# Designing a minibinder for a cofactor biosynthesis protein

The target is a dinitrogenase iron-molybdenum cofactor biosynthesis protein from Prolixibacteraceae.

Target sequence: MKIIITSTGDNLNAKFDLRFGRAGWFCVYDKETKTTDFIKNNFKDLNGGAGTKSSEMVAELGAKQVVSGHFGPKAKDLLERLKIQMIALDEEELEVEEIINKLQNN

Starting binder: MEYWYFVTVKANGKEFQFLTKVKDNPLGMNKIIAKAKRLARSYGVTPDLDSDVYPDFEYEDPNGFYLSIRRIKV

Folding the sequences together gives this model.
């Protein structure tokens, strides 16, 4: 199972990004293999539709769950239709690795 | 002391989850319950939860509100 975590940078020590559609990076955590990969969000600077495009991107990456702080209404609707579970977290001081550690025993 | 909790809310065929850090006391639990009730109402369900809540809690009411609160091991 793959979980997406929105990140401000391309490594485990980067801060969690509270923005879903305009996040800087997507951390792809594979819970089965316990591996991570960081994918740049090329839609963060779109002049509209970032939430929709980011939702489609995380689905194409094979995510079943997405951890982020703020999901816009269009992103919420699309992620629900795509059967991707949203996990909200409103804590910007956490590093991506800290979030992964919380998810590993879940 | 504060602990991390993984919270699942289901209502009207929709599911939403959140991670939160609150004190392990009635005030902390009330913060989780309040957020869960707001989510359920946004899905069109009025929660019928009228009891004290403990960590590692699971509840489903007749109105279709489901709440799960699990303390995260670190």
């Amino acid at each position: 199972m793959k979980i997406i975590i929105t990140s401000t940078g391309d490594n485990l020590n980067a801060k969690f990004d509270l923005r879903f559609g305009r996040a800087g990076w997507f951390c792809v955590y594979d819970k089965e293999t316990k591996t991570t990969d960081f994918i740049k969000n090329n839609f963060k600077d779109l002049n509209g539709g970032a939430g929709t495009k980011s939702s489609e991107m995380v689905a194409e990456l094979g995510a079943k769950q997405v951890v982020s702080g703020h999901f816009g209404p269009k992103a919420k609707d699309l992620l629900e239709r795509l059967k991707i579970q949203m996990i909200a977290l409103d804590e910007e001081e956490l590093e991506v690795e800290e979030i992964i550690n919380k998810l590993q025993n879940n | 002391m504060e602990y991390w909790y993984f919270v699942t809310v289901k209502a009207n065929g929709k599911e939403f989850q959140f991670l939160t850090k609150v004190k392990d006391n009635p005030l902390g639990m009330n913060k989780i319950i309040a957020k869960a009730k707001r989510l359920a109402r946004s899905y069109g369900v009025t929660p019928d939860l009228d009891s004290d809540v403990y960590p590692d809690f699971e509840y489903e009411d007749p109105n279709g509100f489901y709440l799960s609160i699990r303390r995260i091991k670190v």

All structures and binding effects described here are computed predictions, not measurements.

## Strand 1 and the C-terminal tail

Q: Does the binder's F6M mutant bind less well than the baseline, meaning the best design so far?

A: No, it is predicted to bind better, and becomes the baseline. Met6, on strand 1, rests against target Ile87 as Phe6 did; its flexible chain may fit there more comfortably. A hydrogen bond to target Asn106 also passes from binder Arg70 to the backbone of binder Lys73.

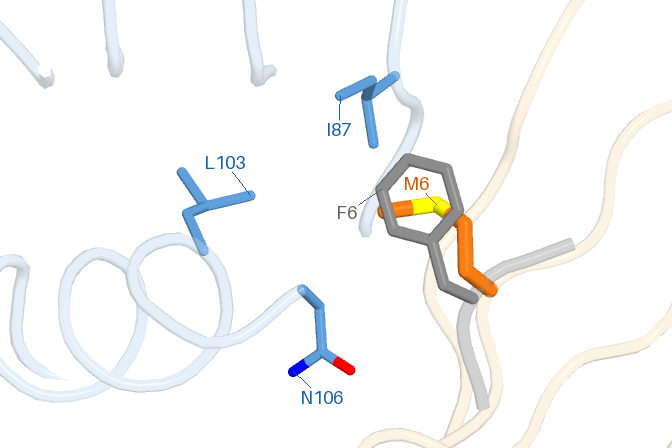
F6M beside target Ile87, Leu103 and Asn106, with the old side chain gray, the new one orange and target residues blue. These views use one predicted model apiece and draw its polar contacts as dashes; the text goes by what most predictions agree on, which may be fewer bonds.

Q: How does V74E rate as an edit?

A: Most likely beneficial, by prediction, and it is kept. The binder's terminal Val74 has no lasting hold on the target, whereas Glu74 forms a salt bridge with target Lys102, plausibly explaining the gain. Binder Arg70 also recovers its bond to Asn106.

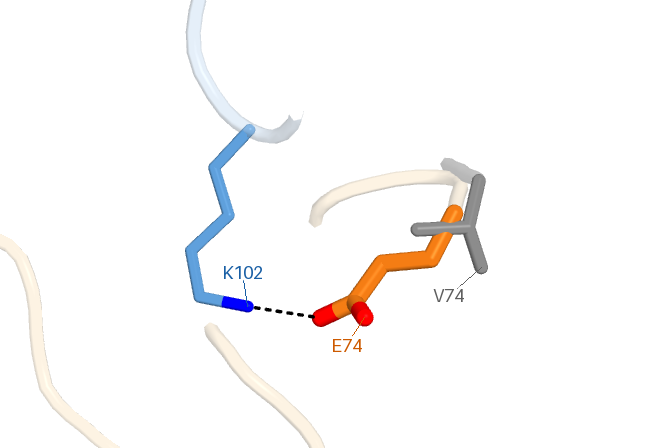
V74E beside target Lys102.

## Strand 2 and its neighbors

Q: Do L19I, R70M and E74Y together leave binding better or worse?

A: Far worse, as modelled. Binder Ile19, on strand 2, keeps the backbone bond to target Ala88. But Met70 cannot offer arginine's hydrogen bond to target Asn106, and Tyr74 trades the Lys102 salt bridge for a hydrogen bond and packing. These polar losses may matter, though no edit is isolated.

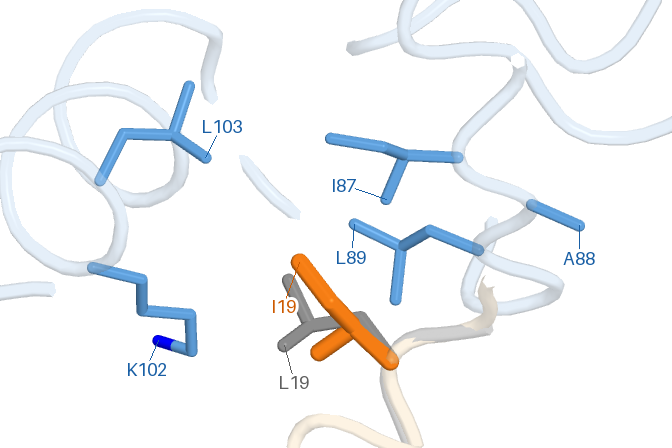
L19I among target Ile87, Ala88, Leu89, Lys102 and Leu103.

Q: Is the F18M mutant worse at binding than the baseline?

A: No, it is predicted to be about equivalent, and is not adopted. Binder Phe18 lies against target Ala88, which Met18 only grazes, suggesting that this contact contributes little.

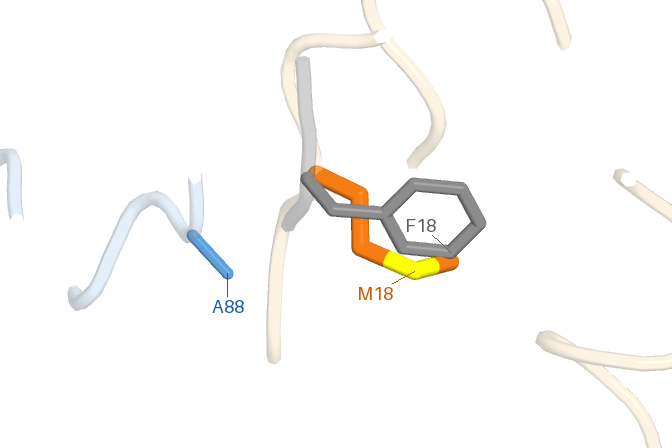
F18M beside target Ala88.

Q: Do M6F and S42E give the target a stronger partner?

A: No, a weaker one in the prediction. Binder Phe6 still meets target Ile87, while Glu42, replacing an unengaged serine on the binder's helix, merely brushes target Lys76. Undoing the earlier methionine gain is a plausible cause, but Glu42 could contribute.

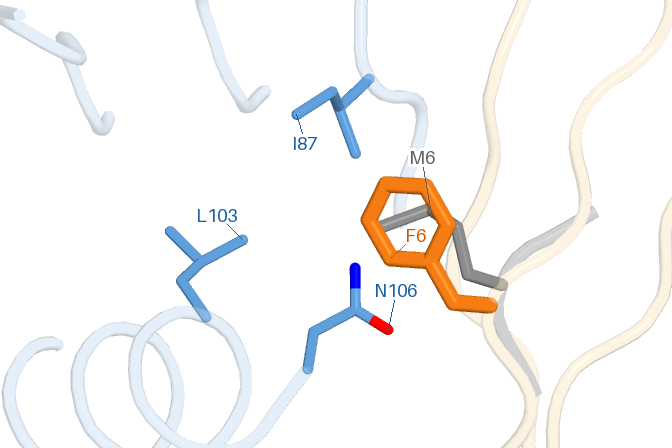
M6F beside target Ile87, Leu103 and Asn106.

Q: Does the mutant with W4F, E15N and F18I bind less or more avidly?

A: More avidly, the prediction says, and all three edits carry forward. On strand 1, the smaller Phe4 keeps tryptophan's contacts with target Glu91, Leu94 and Lys102 but loses Leu89. Binder Asn15 bonds to target Gln85 as Glu15 did, now through backbone, and Ile18 only skims Ala88. Binder Lys21 gains contact with Glu91. The credit cannot be divided.

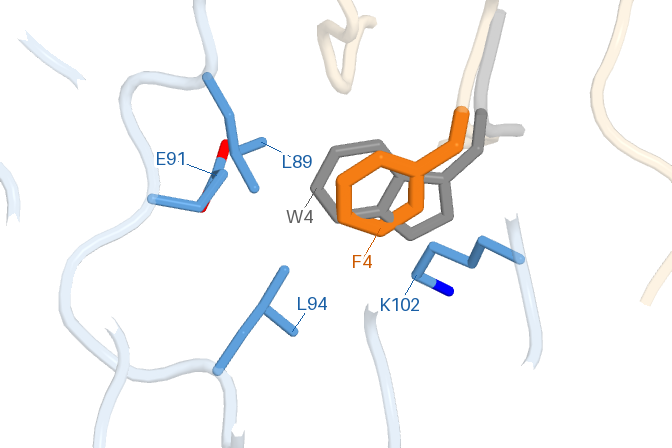
W4F among target Leu89, Glu91, Leu94 and Lys102.

Q: Does the L19R mutant bind less well than the baseline?

A: Yes, far less well by prediction, with no reliable placement on the target. Binder Leu19 bonds to the backbone of target Ala88 and nestles against Leu89. A long, charged arginine is probably hard to bury on this greasy surface.

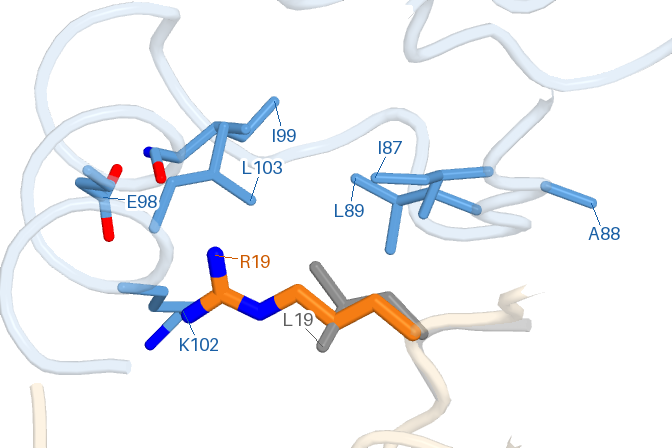
L19R laid onto the earlier design's pose, near target Ile87, Ala88, Leu89, Ile99 and Leu103.

## The helix and the first two strands

Q: How should we rate Y43K?

A: Most likely very harmful to predicted binding. Tyr43, on the binder's helix, only grazes target Glu80, and Lys43 makes no lasting contact despite its complementary charge. Binder Phe16 also loses target Lys76. Such small changes hardly explain the drop; perhaps the tyrosine ring supports neighboring side chains.

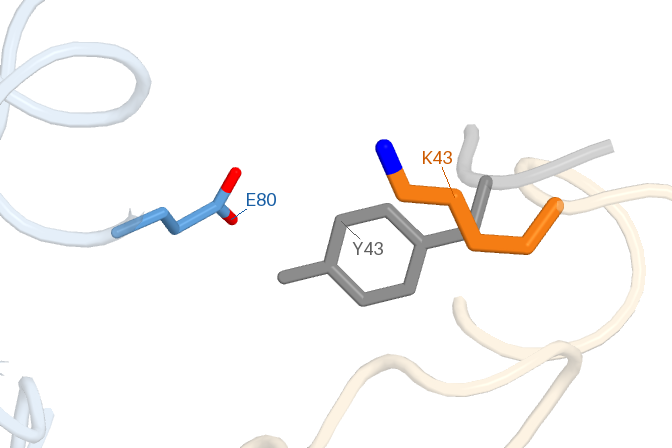
Y43K near target Glu80.

Q: Do F4W and Y43F leave binding better or worse?

A: Worse, as computed. Binder Trp4 regains target Leu89, but binder Lys21 loses Glu91. Phe43, lacking tyrosine's hydroxyl, gives up the light touch on target Glu80. Either edit could be responsible.

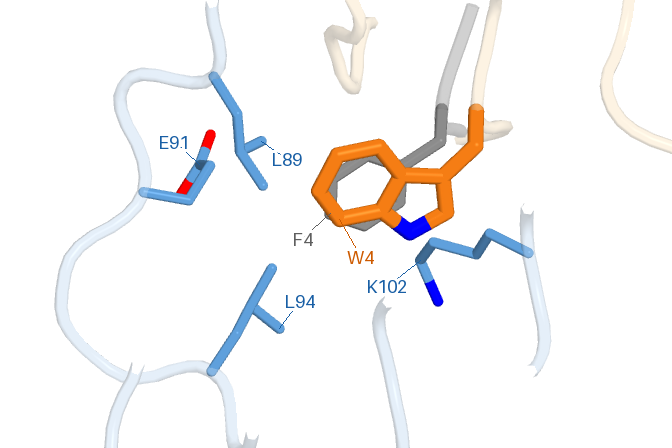
F4W among target Leu89, Glu91, Leu94 and Lys102.

Q: Is the mutant combining F4W and F16V worse at binding?

A: No, it is modelled as about equivalent, so the baseline stands. Binder Trp4 again reaches Leu89. On strand 2, Val16 keeps target Met86 but sheds phenylalanine's contacts with Phe71, Lys76 and Ala88. Binder Tyr43 now hydrogen-bonds to target Glu80, while binder Lys14 exchanges its salt bridge there for packing. Gains and losses may cancel.

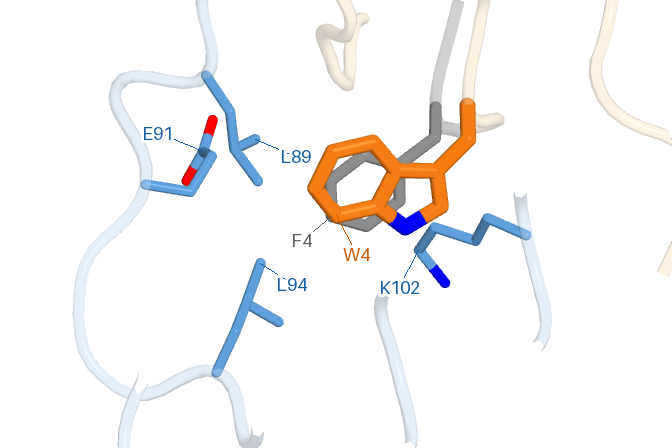
F4W, from the mutant with F16V, among target Leu89, Glu91, Leu94 and Lys102.

Q: Do M6F and K73I give the target a stronger partner?

A: No, a weaker one is predicted. Binder Phe6 retains target Ile87, but Ile73, in the tail, loses the backbone bond to target Asn106 and only brushes it and Asn105. Both mutants restoring Phe6 fare worse, consistent with a preference for methionine, though each carries another edit.

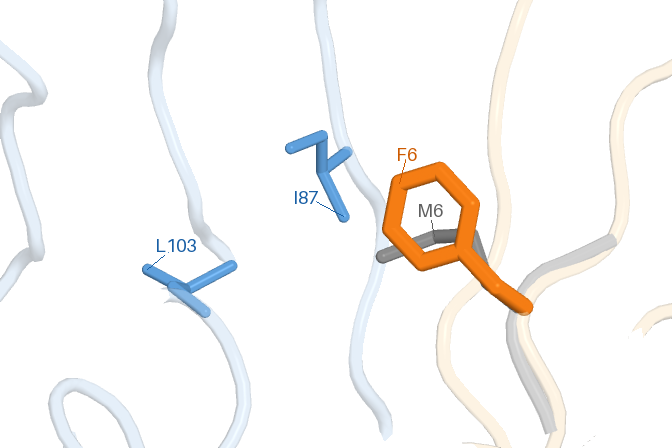
M6F, from the mutant with K73I, beside target Ile87 and Leu103.

Q: Does the mutant with L19F and R71E bind less or more avidly?

A: Far less avidly, as modelled. Binder Phe19 keeps target Ala88 and Leu89 and reaches Lys102, while binder Phe4 loses Glu91. Glu71, on strand 4, grazes target Asn106 just as arginine did. The contacts leave the drop unexplained; crowding by the ring or the charge reversal might be involved.

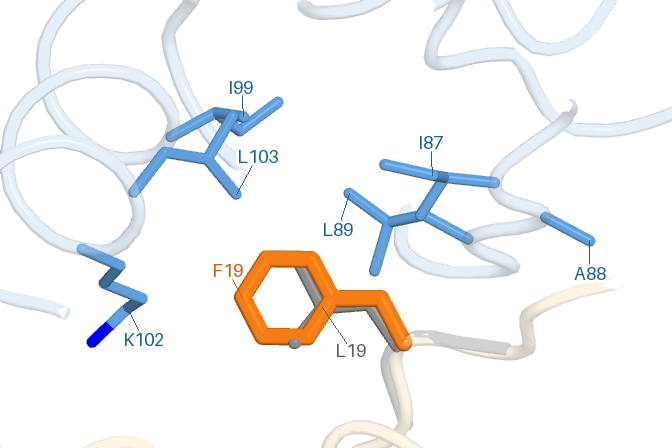
L19F among target Ile87, Ala88, Leu89, Ile99, Lys102 and Leu103.

Q: Does the F4L mutant bind less well than the baseline?

A: Yes, much less well in the prediction. Binder Leu4 keeps target Lys102 but loses Glu91 and Leu94, and new contacts elsewhere do not compensate. Spanning this patch seems to take a broad aromatic ring.

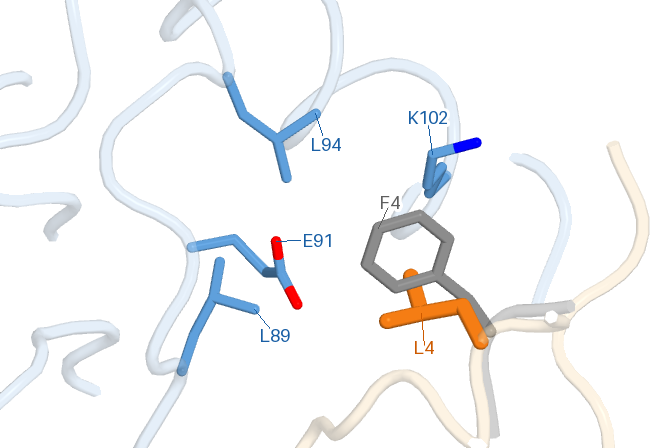
F4L among target Leu89, Glu91, Leu94 and Lys102.

Q: How do F16V and Q17G rate together?

A: Most likely beneficial, as computed, and both join the baseline. Binder Val16 gives up phenylalanine's wide contacts and only skims target Gln85 and Met86. Gly17 loses glutamine's packing against Gln85 and Ile87 but preserves the backbone bonds to Met86 and Ala88. Binder Tyr43 bonds to and leans on target Glu80, while Lys14 trades its salt bridge for packing. The earlier Val16 mutant showed a similar rearrangement, so valine may make room for tyrosine, but neither edit is tested alone.

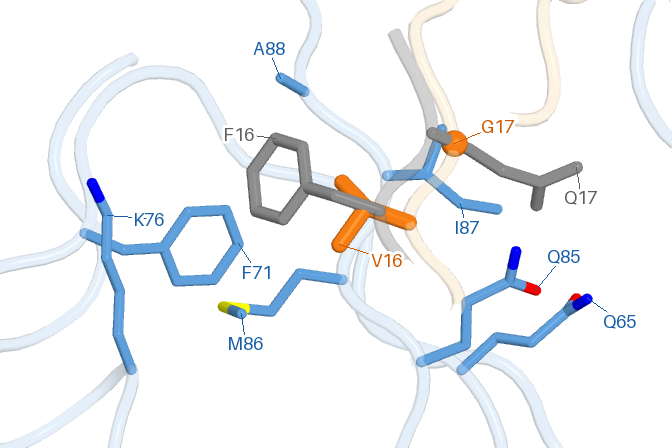
Q17G and F16V near target Phe71, Lys76, Gln85, Met86, Ile87 and Ala88.

## Strand 2 and the C-terminal segment

Q: Do K14L, L19G and I72F leave binding better or worse?

A: Far worse, by prediction. Binder Leu14 still meets target Glu80, and Phe72 adds Asn106 to its Lys102 contact. Gly19 bonds to the backbone of target Ala88 and Asp90 but has no side chain to cover Leu89. Binder Tyr43 loses Glu80. These losses may outweigh the gains, which include a salt bridge from binder Lys35 to Asp90.

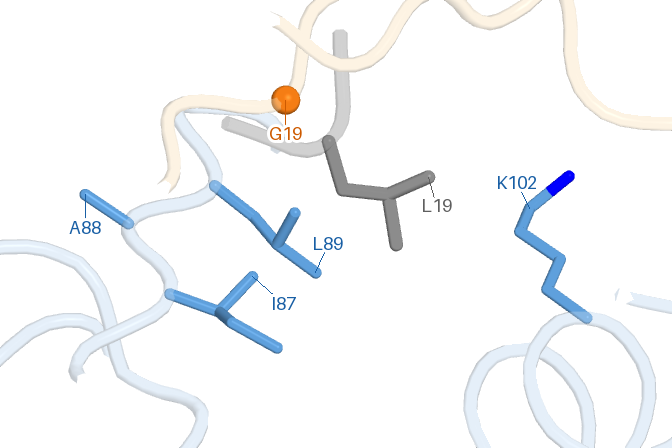
L19G near target Ile87, Ala88, Leu89 and Lys102.

Q: Is the mutant with F4E, G17F and I72Q worse at binding?

A: Yes, far worse in the model, which cannot place it with confidence. Binder Glu4 replaces a ring with negative charge near target Glu91, Phe17 adds bulk where the strands pair, and Gln72 replaces a nonpolar contact with target Lys102. Any of these could disrupt the interface.

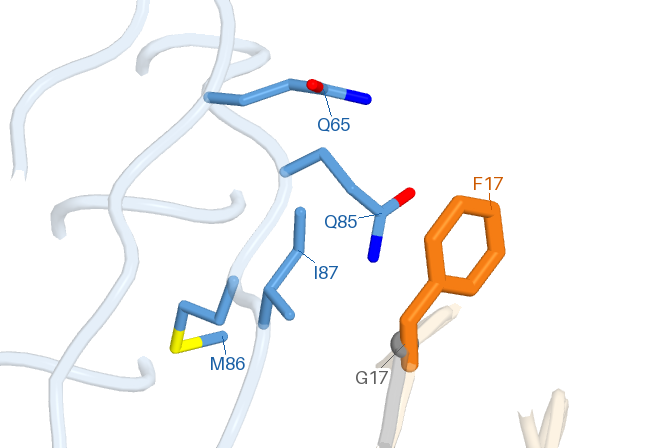
G17F near target Gln65, Gln85, Met86 and Ile87.

Q: Do N15Q, K21Y and R70T give the target a stronger partner?

A: No, a far weaker one is expected. Binder Gln15 touches target Gln85 without asparagine's hydrogen bond. Tyr21 settles against target Glu91, which binder Phe4 leaves for Leu89, and the short Thr70 loses target Asn106. The missing hydrogen bonds are plausible causes, though the edits cannot be separated.

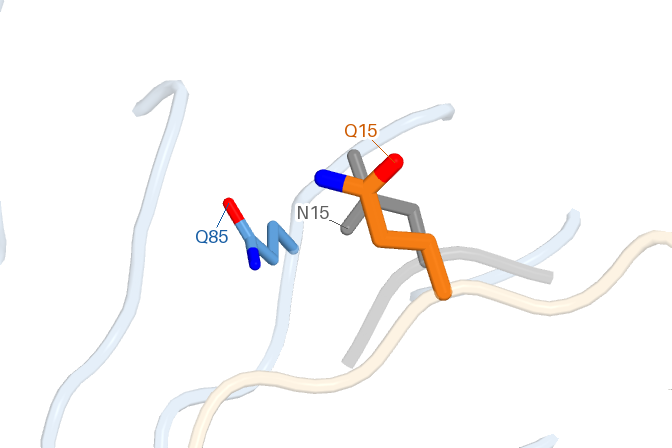
N15Q beside target Gln85.

Q: Does the I18V mutant bind less or more avidly?

A: About equally avidly, as predicted, and it is not kept. Both binder side chains only skim target Ile87 and Ala88, so trimming a methyl group probably matters little, although binder Tyr43 loses its packing against Glu80.

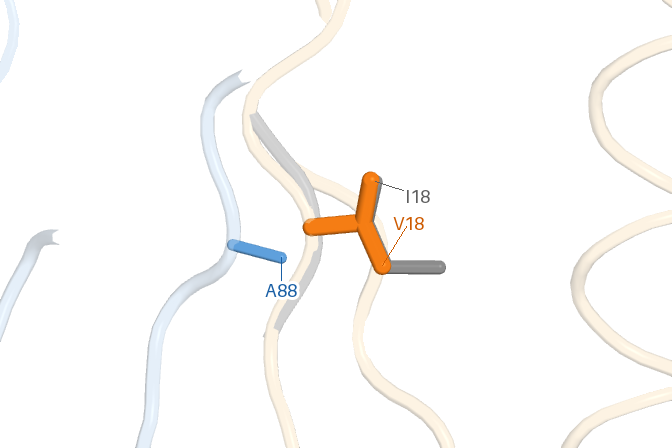
I18V beside target Ala88.

## The whole interface

The best design is the baseline reached with F16V and Q17G, which also carries W4F, F6M, E15N, F18I and V74E. It is predicted to bind far better than the start, with a confidently modelled interface.

Final binder: MEYFYMVTVKANGKNVGILTKVKDNPLGMNKIIAKAKRLARSYGVTPDLDSDVYPDFEYEDPNGFYLSIRRIKE

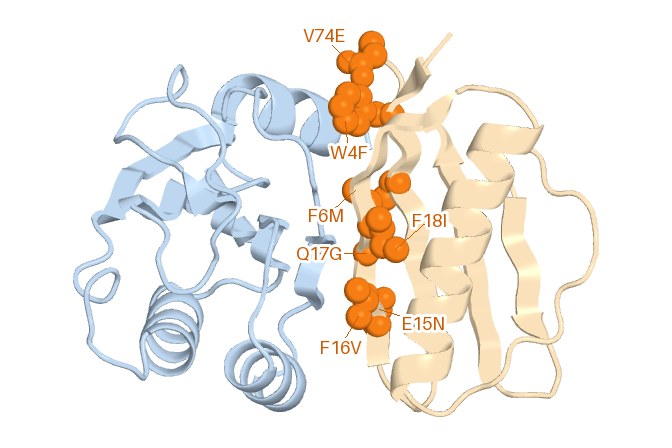
The final complex, with the target pale blue, the binder pale orange and side chains that differ from the start as orange spheres.

The predictions favor a binder whose strand 2 pairs, through the backbone of positions 17 and 19, with target Met86 and Ala88. Around that pairing they favor binder Leu19 against target Leu89, Met6 against Ile87, and an aromatic ring at position 4 across Glu91, Leu94 and Lys102. Small residues at binder positions 16 and 17 work well together, and position 18 tolerates several nonpolar side chains.

At the edges, the favored design sets binder Glu74 and Ile72 against target Lys102, Tyr43 and Lys14 against Glu80, Asn15 against Gln85, and Arg70 against Asn106.

The clearest edits to avoid are arginine at binder position 19, leucine at 4 and lysine at 43. Every other mutant replacing Leu19 or Arg70 also fares far worse in prediction, though always with accompanying edits.